The target is a polyketide cyclase/dehydrase/lipid transport protein from Paracoccaceae.

Target sequence: MKLSAREDIEAPLERVYEAVTDFDGFEKQMLRRGIDVTRDDTLPSHEPGARWQARFTWRGRPHDMSAELVSIDSGQGYAIESRSGGVICLGVVDLVALSKARTRLFVSLDVRPTTFSARLLVQSLKLAKGSIDRRFKARVSELAQSMT

Starting minibinder sequence: DDDDDDDLDFDDADKDYLRRLAASALFEFEEAIKKLEKKIKKKDKNAKKMKKELRKEAEDLKEWFYTFLSPGDDNDDLYSFLDKLVERFDKLLN

Co-folded model of the target and the binder:
Amino acid sequence: MKLSAREDIEAPLERVYEAVTDFDGFEKQMLRRGIDVTRDDTLPSHEPGARWQARFTWRGRPHDMSAELVSIDSGQGYAIESRSGGVICLGVVDLVALSKARTRLFVSLDVRPTTFSARLLVQSLKLAKGSIDRRFKARVSELAQSMT
Amino acid sequence: DDDDDDDLDFDDADKDYLRRLAASALFEFEEAIKKLEKKIKKKDKNAKKMKKELRKEAEDLKEWFYTFLSPGDDNDDLYSFLDKLVERFDKLLN
């Protein structure tokens, strides 16, 4: 299942890049929301191999998720691969300068199952894809507005 | 990561689709059990890993059934089959 969003932001590329790579800031926001996220301090930050572990509750049940920065192109974007419950999720952030003061943000999320129960879950969620798409685009829009 | 948790009320056509998905999942779980039986007979060193994976799959499959196709109504035959497959798998653990 693939989700994508595009936002044009009234800010220079460098400012947008700094905002979307502020992993320390994202970690703090997750902790405030009750998501128990930790980073492996033995690994370099902002380089491929950076890794996080998160624990959260969904529909009354506890879940574990791991995430890894799998690629980063300084000033242009990055990719994070996460794994939870037989699901692999590849999140990609891409930036394009439209002008000195304007940047286009692309965010995509590719959700892939690795077990047959996870395939069943993903196929079931496709019945609600319209709602999921709207929520995803709203979250990316909120992120974009926070950068102006 | 922020999955859809606000709309699980499906119409009859969606429910029929979910029942077909459930049947497919039960078939795949049965095939996985058959592979595990074969590995146990051959004393395959990977049987322990497959046991762990299938235990997790059985739990996840039950969770899926409770979430999308509640017990009762037109779902009783699927639940009966699920229970038989899980029971067969549990016998392999003993």

All structures and binding changes described here were predicted computationally, and none was confirmed by measurement.

## Round 1

The binder replacements F10V, E57F and F68R were predicted to weaken binding greatly. In the starting design, loop residue F10 rested on target L127, and F68, in helix 2, lay against target L121 and S124. E57, also in helix 2, hydrogen-bonded to target T115 and S117. The variant had no reliable binding pose. Smaller nonpolar coverage, lost hydrogen bonds or a charge beside a leucine could each have contributed, so the starting design was retained.

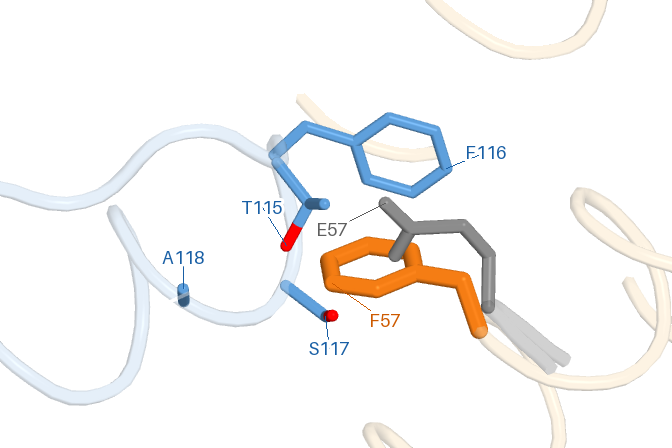
E57F near target T115, F116 and S117, overlaid on the earlier pose, with the old side chain gray, the new one orange and target residues blue. Throughout, dashed lines are the polar contacts of just the one model drawn; a bond that most other predictions lack is treated as absent in the text.

## Round 2

With E28D alone, in binder helix 1, predicted affinity rose. Aspartate is one carbon shorter than glutamate, yet it kept both the packing against target F116 and the salt bridge to target R119. Binder L54 also reached F116, while binder Y17 lost its hydrogen bond to target Q123 and binder L21 left target L120. The shorter acid may have let the helices settle more closely around F116. This became the best design so far.

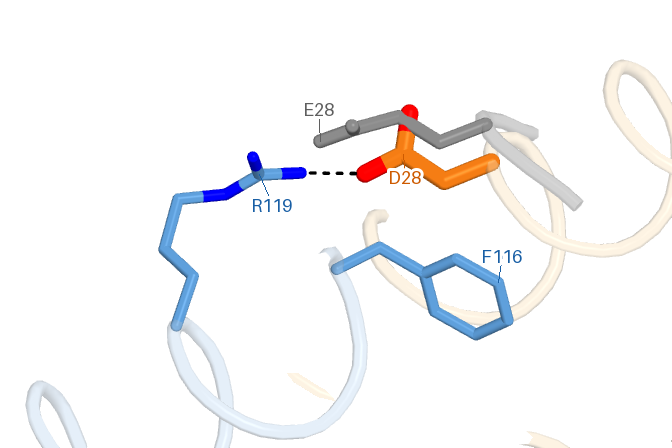
E28D beside target F116 and R119.

## Round 3

Predicted binding was essentially unchanged by L18A, L21Q and F29E, all in binder helix 1. Both leucines had touched the target helix around S124, and neither replacement held a steady contact. The binder adopted a different pose, in which position 29 left target F116, hydrogen-bonded to target Q123 and lay against K126 and L127. This tie therefore said little about what the original pose tolerates, and the replacements were not kept.

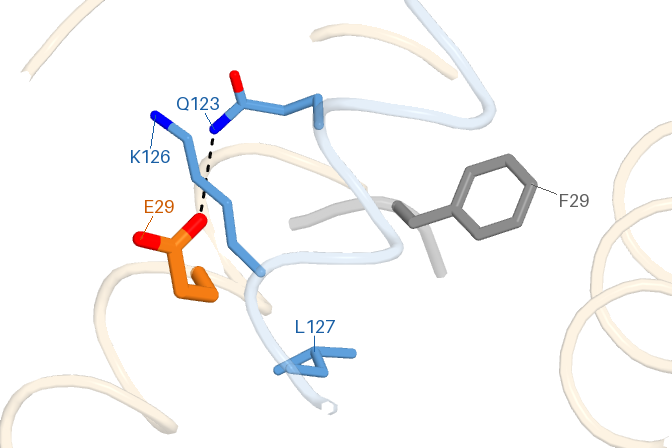
F29E near target Q123, K126 and L127, with the old binder overlaid on the new pose.

## Round 4

Predicted affinity fell sharply with F29L, E57S and E63K, and no dependable pose emerged. Binder F29 had packed against target F116, and binder E57 had hydrogen-bonded to the adjacent backbone, which serine may be too short to reach. Lysine at binder position 63 would also bring a positive charge beside target R61. These plausible costs could not be separated, and the variant was dropped.

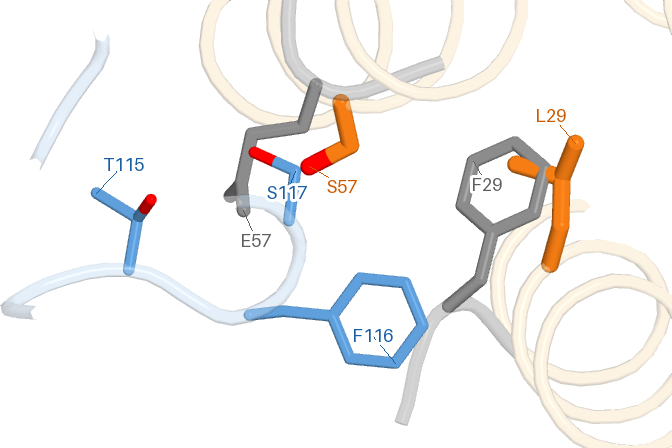
E57S and F29L near target T115, F116 and S117.

## Round 5

The predicted effect of Y17E, W64I and T67A was positive. Binder position 17 still touched target L127. In helix 2, I64 kept the tryptophan's packing on target L120 and L121 but gave up its hydrogen bond to S124. A67 nestled against target W58 and R59, where threonine had only grazed R59.

Elsewhere, binder E63 gained contact with target W58, binder D60 paired with target R61, and binder L8 met target A128. Smaller side chains may have let helix 2 approach the target's strands, although no single replacement could be credited. All three were carried forward.

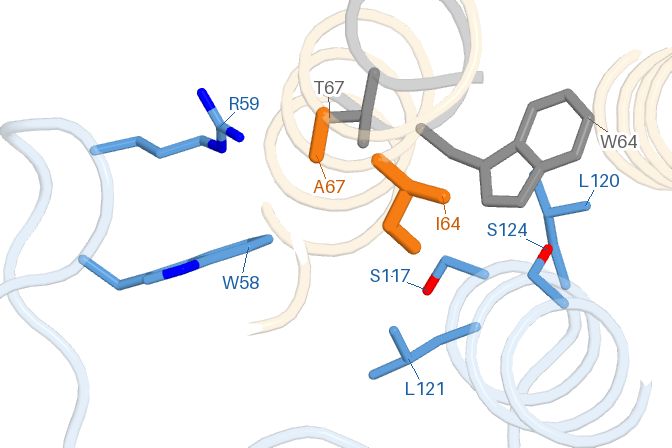
W64I and T67A among target W58, R59, S117, L120, L121 and S124.

## Round 6

L18V, F29I and K56A gave what was expected to be a much weaker binder, with no trustworthy pose. Binder K56 had been near the like-charged target R61, so removing it could have eased repulsion. Any benefit was apparently outweighed, perhaps because the smaller, branched residues at 18 and 29 fitted less well against target L127 and F116. None was kept.

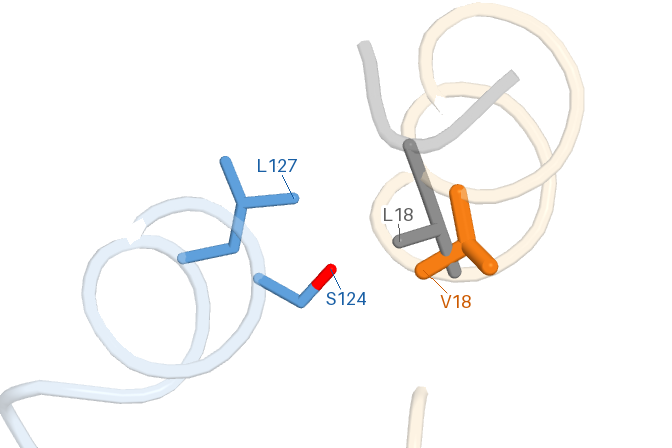
L18V beside target S124 and L127.

## Round 7

Predicted binding was greatly reduced by D3A, E17P and F68W, which were discarded. Binder D3 had no steady target contact. E17, however, touched target L127 from within helix 1, where proline would disrupt backbone hydrogen bonding. Tryptophan might also have crowded the site that binder F68 occupied beside target L121 and S124. Without a reliable pose, both explanations remained inferences.

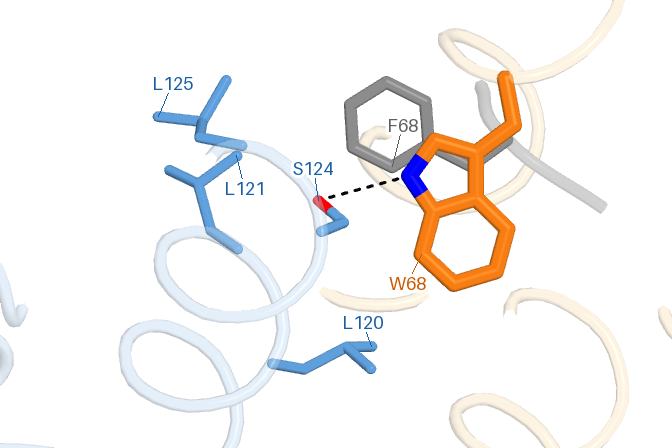
F68W near target L120, L121, S124 and L125.

## Round 8

D60A, E63W and F68L, all in binder helix 2, were predicted to weaken binding. Positions 60 and 63 lost their salt bridges to target R61, and 63 also lost a hydrogen bond to target H63. The new tryptophan did lie against target W58, R59 and R61, but L68 only skimmed target S124, and binder I64 lost target L121. The added aromatic surface apparently did not repay the lost charge pairing and packing, so the design stayed as it was.

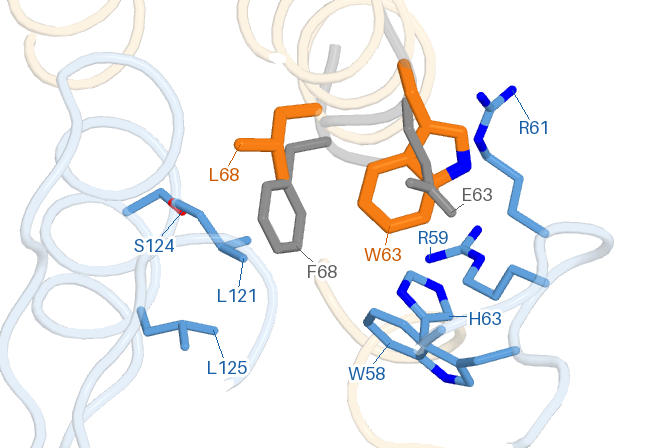
E63W and F68L near target W58, R59, R61, H63, L121, S124 and L125.

## Round 9

The predicted effect of D1G, D28E and D60G was strongly negative. Binder D1 had only brushed target R139. Glutamate at 28 still touched target F116 but made no salt bridge to R119, and G60 could not pair with target R61. The pose shifted, and binder E63 lost target W58 and H63. Lost charge pairs on both helices, or glycine loosening helix 2, could explain the decline. The variant was set aside.

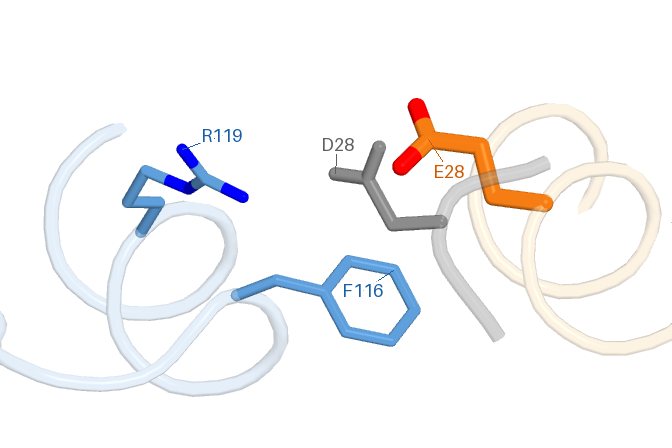
D28E beside target F116 and R119.

## Round 10

With D3N, L8R and L18I, predicted affinity fell steeply. Binder position 3 stayed free of steady contacts, while arginine at loop position 8 abandoned the leucine's packing on target A128. I18 kept target L127 but not S124. Binder A67 lost target W58, although binder F68 gained target L125. Losing the loop's nonpolar contact may have mattered, but these modest changes did not clearly explain so large a drop. Nothing was kept.

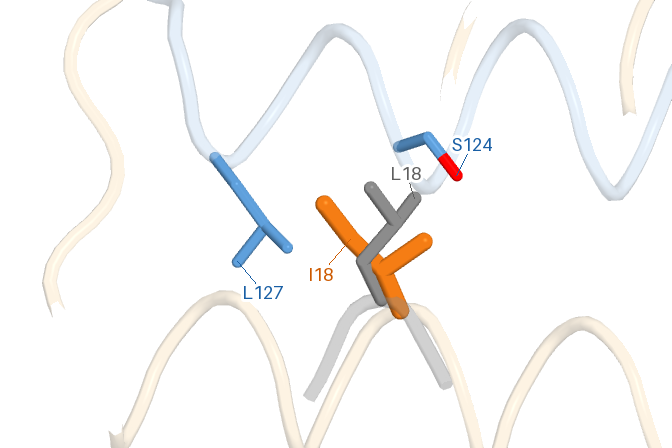
L18I beside target S124 and L127.

## Round 11

Predicted binding was improved by D1S, L18I and Y66D. Binder S1 made no steady contact, and I18 again touched target L127 without S124. D66, in helix 2, only grazed target R59, against which tyrosine had packed. Meanwhile binder A22 gained target L120, and binder F68 gained target L125.

That added packing may have helped, as might another acid near the target's arginines. Because L18I had also appeared in round 10, its own contribution remained uncertain. This became the best design so far.

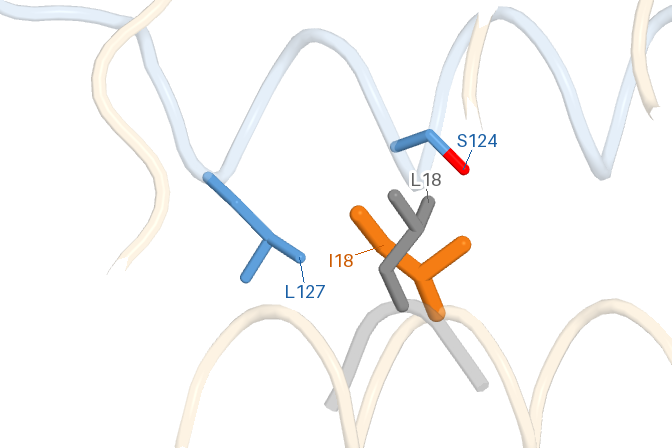
L18I next to target S124 and L127.

## Round 12

D60G, I64W and R88K were predicted to weaken binding and were not adopted. Binder position 60 by then barely reached the target, and 88, in helix 3, had no steady contact. W64 regained its hydrogen bond to target S124, and binder D66 paired with target R61. However, binder A22 and F65 lost target L120, and binder A67 lost target W58. The bulky ring may have held its neighbors away, though glycine could also have destabilized the helix.

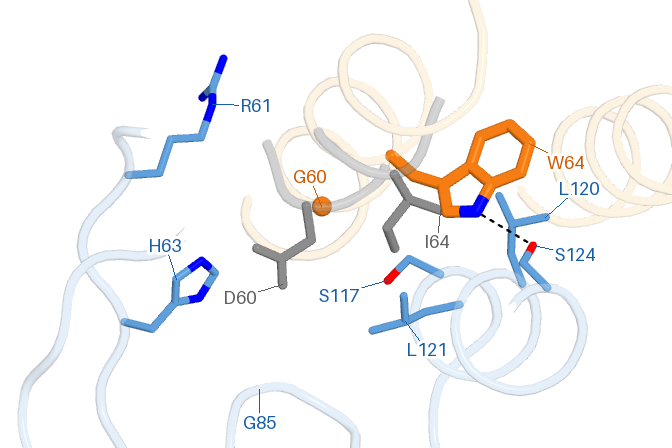
I64W and D60G near target R61, H63, S117, L120, L121 and S124.

## Round 13

Predicted affinity fell with E17R, L54Q and E63M. Binder R17 still packed on target L127, but polar Q54 barely reached target F116, which leucine had covered. Binder M63 touched target W58, R61 and H63 without glutamate's salt bridge or hydrogen bond. As in round 8, nonpolar contact seemed a poor substitute for this acid, although the other replacements may have shared the cost. The variant was dropped.

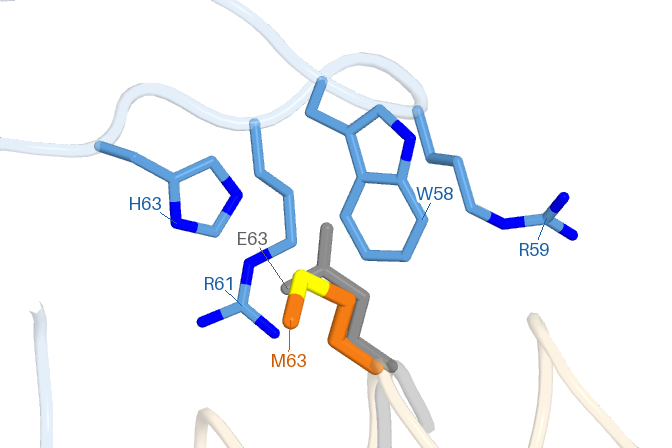
E63M among target W58, R59, R61 and H63.

## Round 14

E57I alone was expected to make a far weaker binder, and it was rejected. Binder E57 had hydrogen-bonded to target T115 and S117 and to the backbone of F116 and S117, at the start of a target helix. Backbone NH groups at a helix start lack their usual partners, so a carboxylate suits them. Isoleucine cannot accept hydrogen bonds, which probably explains why no reliable pose remained.

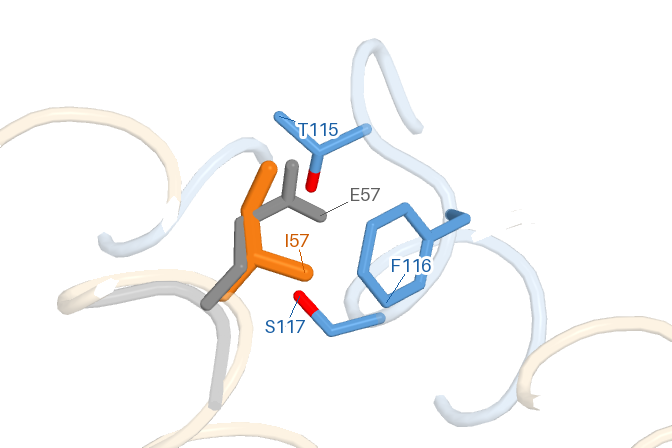
E57I near target T115, F116 and S117, overlaid on the earlier pose.

## Round 15

D6Q, F10Y and A67E left predicted binding about the same. Binder position 6 lost a faint contact with target R135. Binder Y10 kept its packing on target L127 and A128 and added a hydrogen bond to the S124 backbone. Binder E67 still touched target W58 and formed a salt bridge with R59. The new polar contacts may only have repaid the cost of displacing water, and the replacements were not kept.

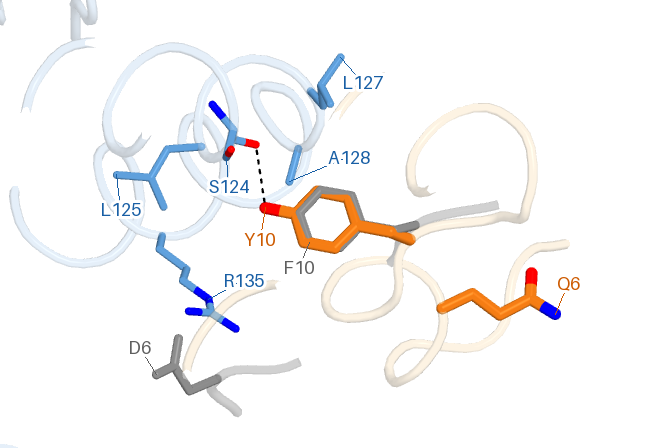
F10Y and D6Q near target S124, L125, L127, A128 and R135.

## Round 16

The predicted effect of D4I was neutral. In the binder's opening loop, D4 had no steady contact, whereas isoleucine reached target L125, and binder D5 paired with target R59. Ordering a flexible tail has a cost, which may have offset these gains. D4 was retained.

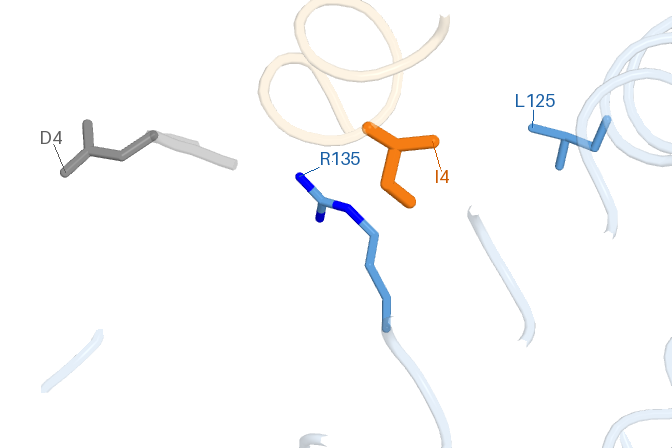
D4I near target L125 and R135, with the old binder overlaid on the new pose.

## Round 17

Predicted binding was sharply reduced by D6E, E57I and I64V, and no dependable pose was found. Binder D6 had barely met target R135, while binder I64 had covered target S117, L120 and L121. Since E57I had caused a similar loss alone, little could be learned about its companions. All three were discarded.

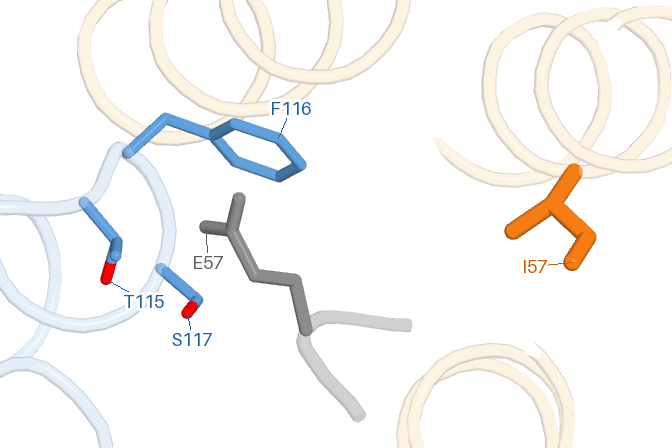
E57I beside target T115, F116 and S117, overlaid on the earlier pose.

## Round 18

With F29W alone, predicted affinity fell greatly. Binder F29 had packed against target F116, but tryptophan held no steady target contact. The pose shifted, bringing binder D6 against target R135. The larger ring probably could not fit the phenylalanine's place, and F29 was kept.

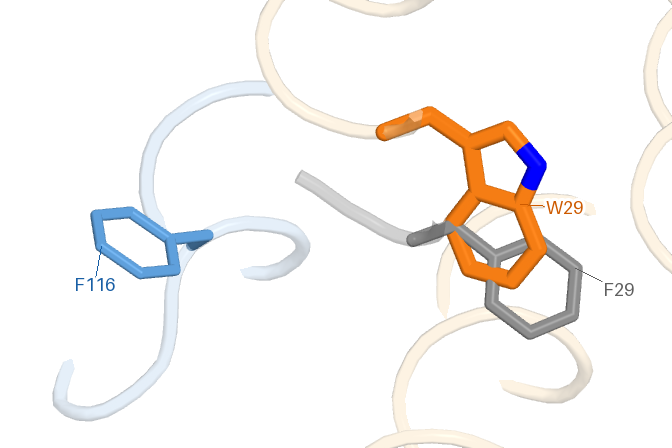
F29W near target F116.

## What the predictions favor

The best design overall came from round 11 and was predicted to bind far more strongly than the start. It carried D1S, Y17E, L18I, E28D, W64I, Y66D and T67A.

Final sequence: SDDDDDDLDFDDADKDEIRRLAASALFDFEEAIKKLEKKIKKKDKNAKKMKKELRKEAEDLKEIFDAFLSPGDDNDDLYSFLDKLVERFDKLLN

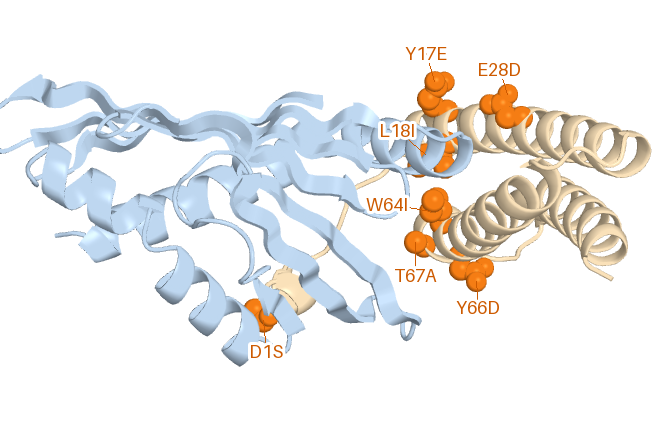
The final complex, with the target pale blue, the binder pale orange and side chains that differ from the start shown as orange spheres.

The predictions favor a precise fit around target F116. Single replacements supported glutamate at binder 57 for hydrogen bonds at the helix start, aspartate at 28 for target R119, and phenylalanine at 29 for F116 itself, which binder L54 also covered.

Evidence elsewhere came mainly from combined replacements. It favors nonpolar side chains along target L120, L121, L125, L127 and A128, supplied by binder L8, F10, I18, A22, I64, F65 and F68. Facing target W58, R59, R61 and H63, it favors acids on helix 2, especially E63.

The predictions argue against removing E57 or placing tryptophan at 29 and, less directly, against extra bulk at 64, losing the acid at 63, or putting proline or glycine in the contacting helices. Added contacts at the edges of the interface did not by themselves raise predicted affinity.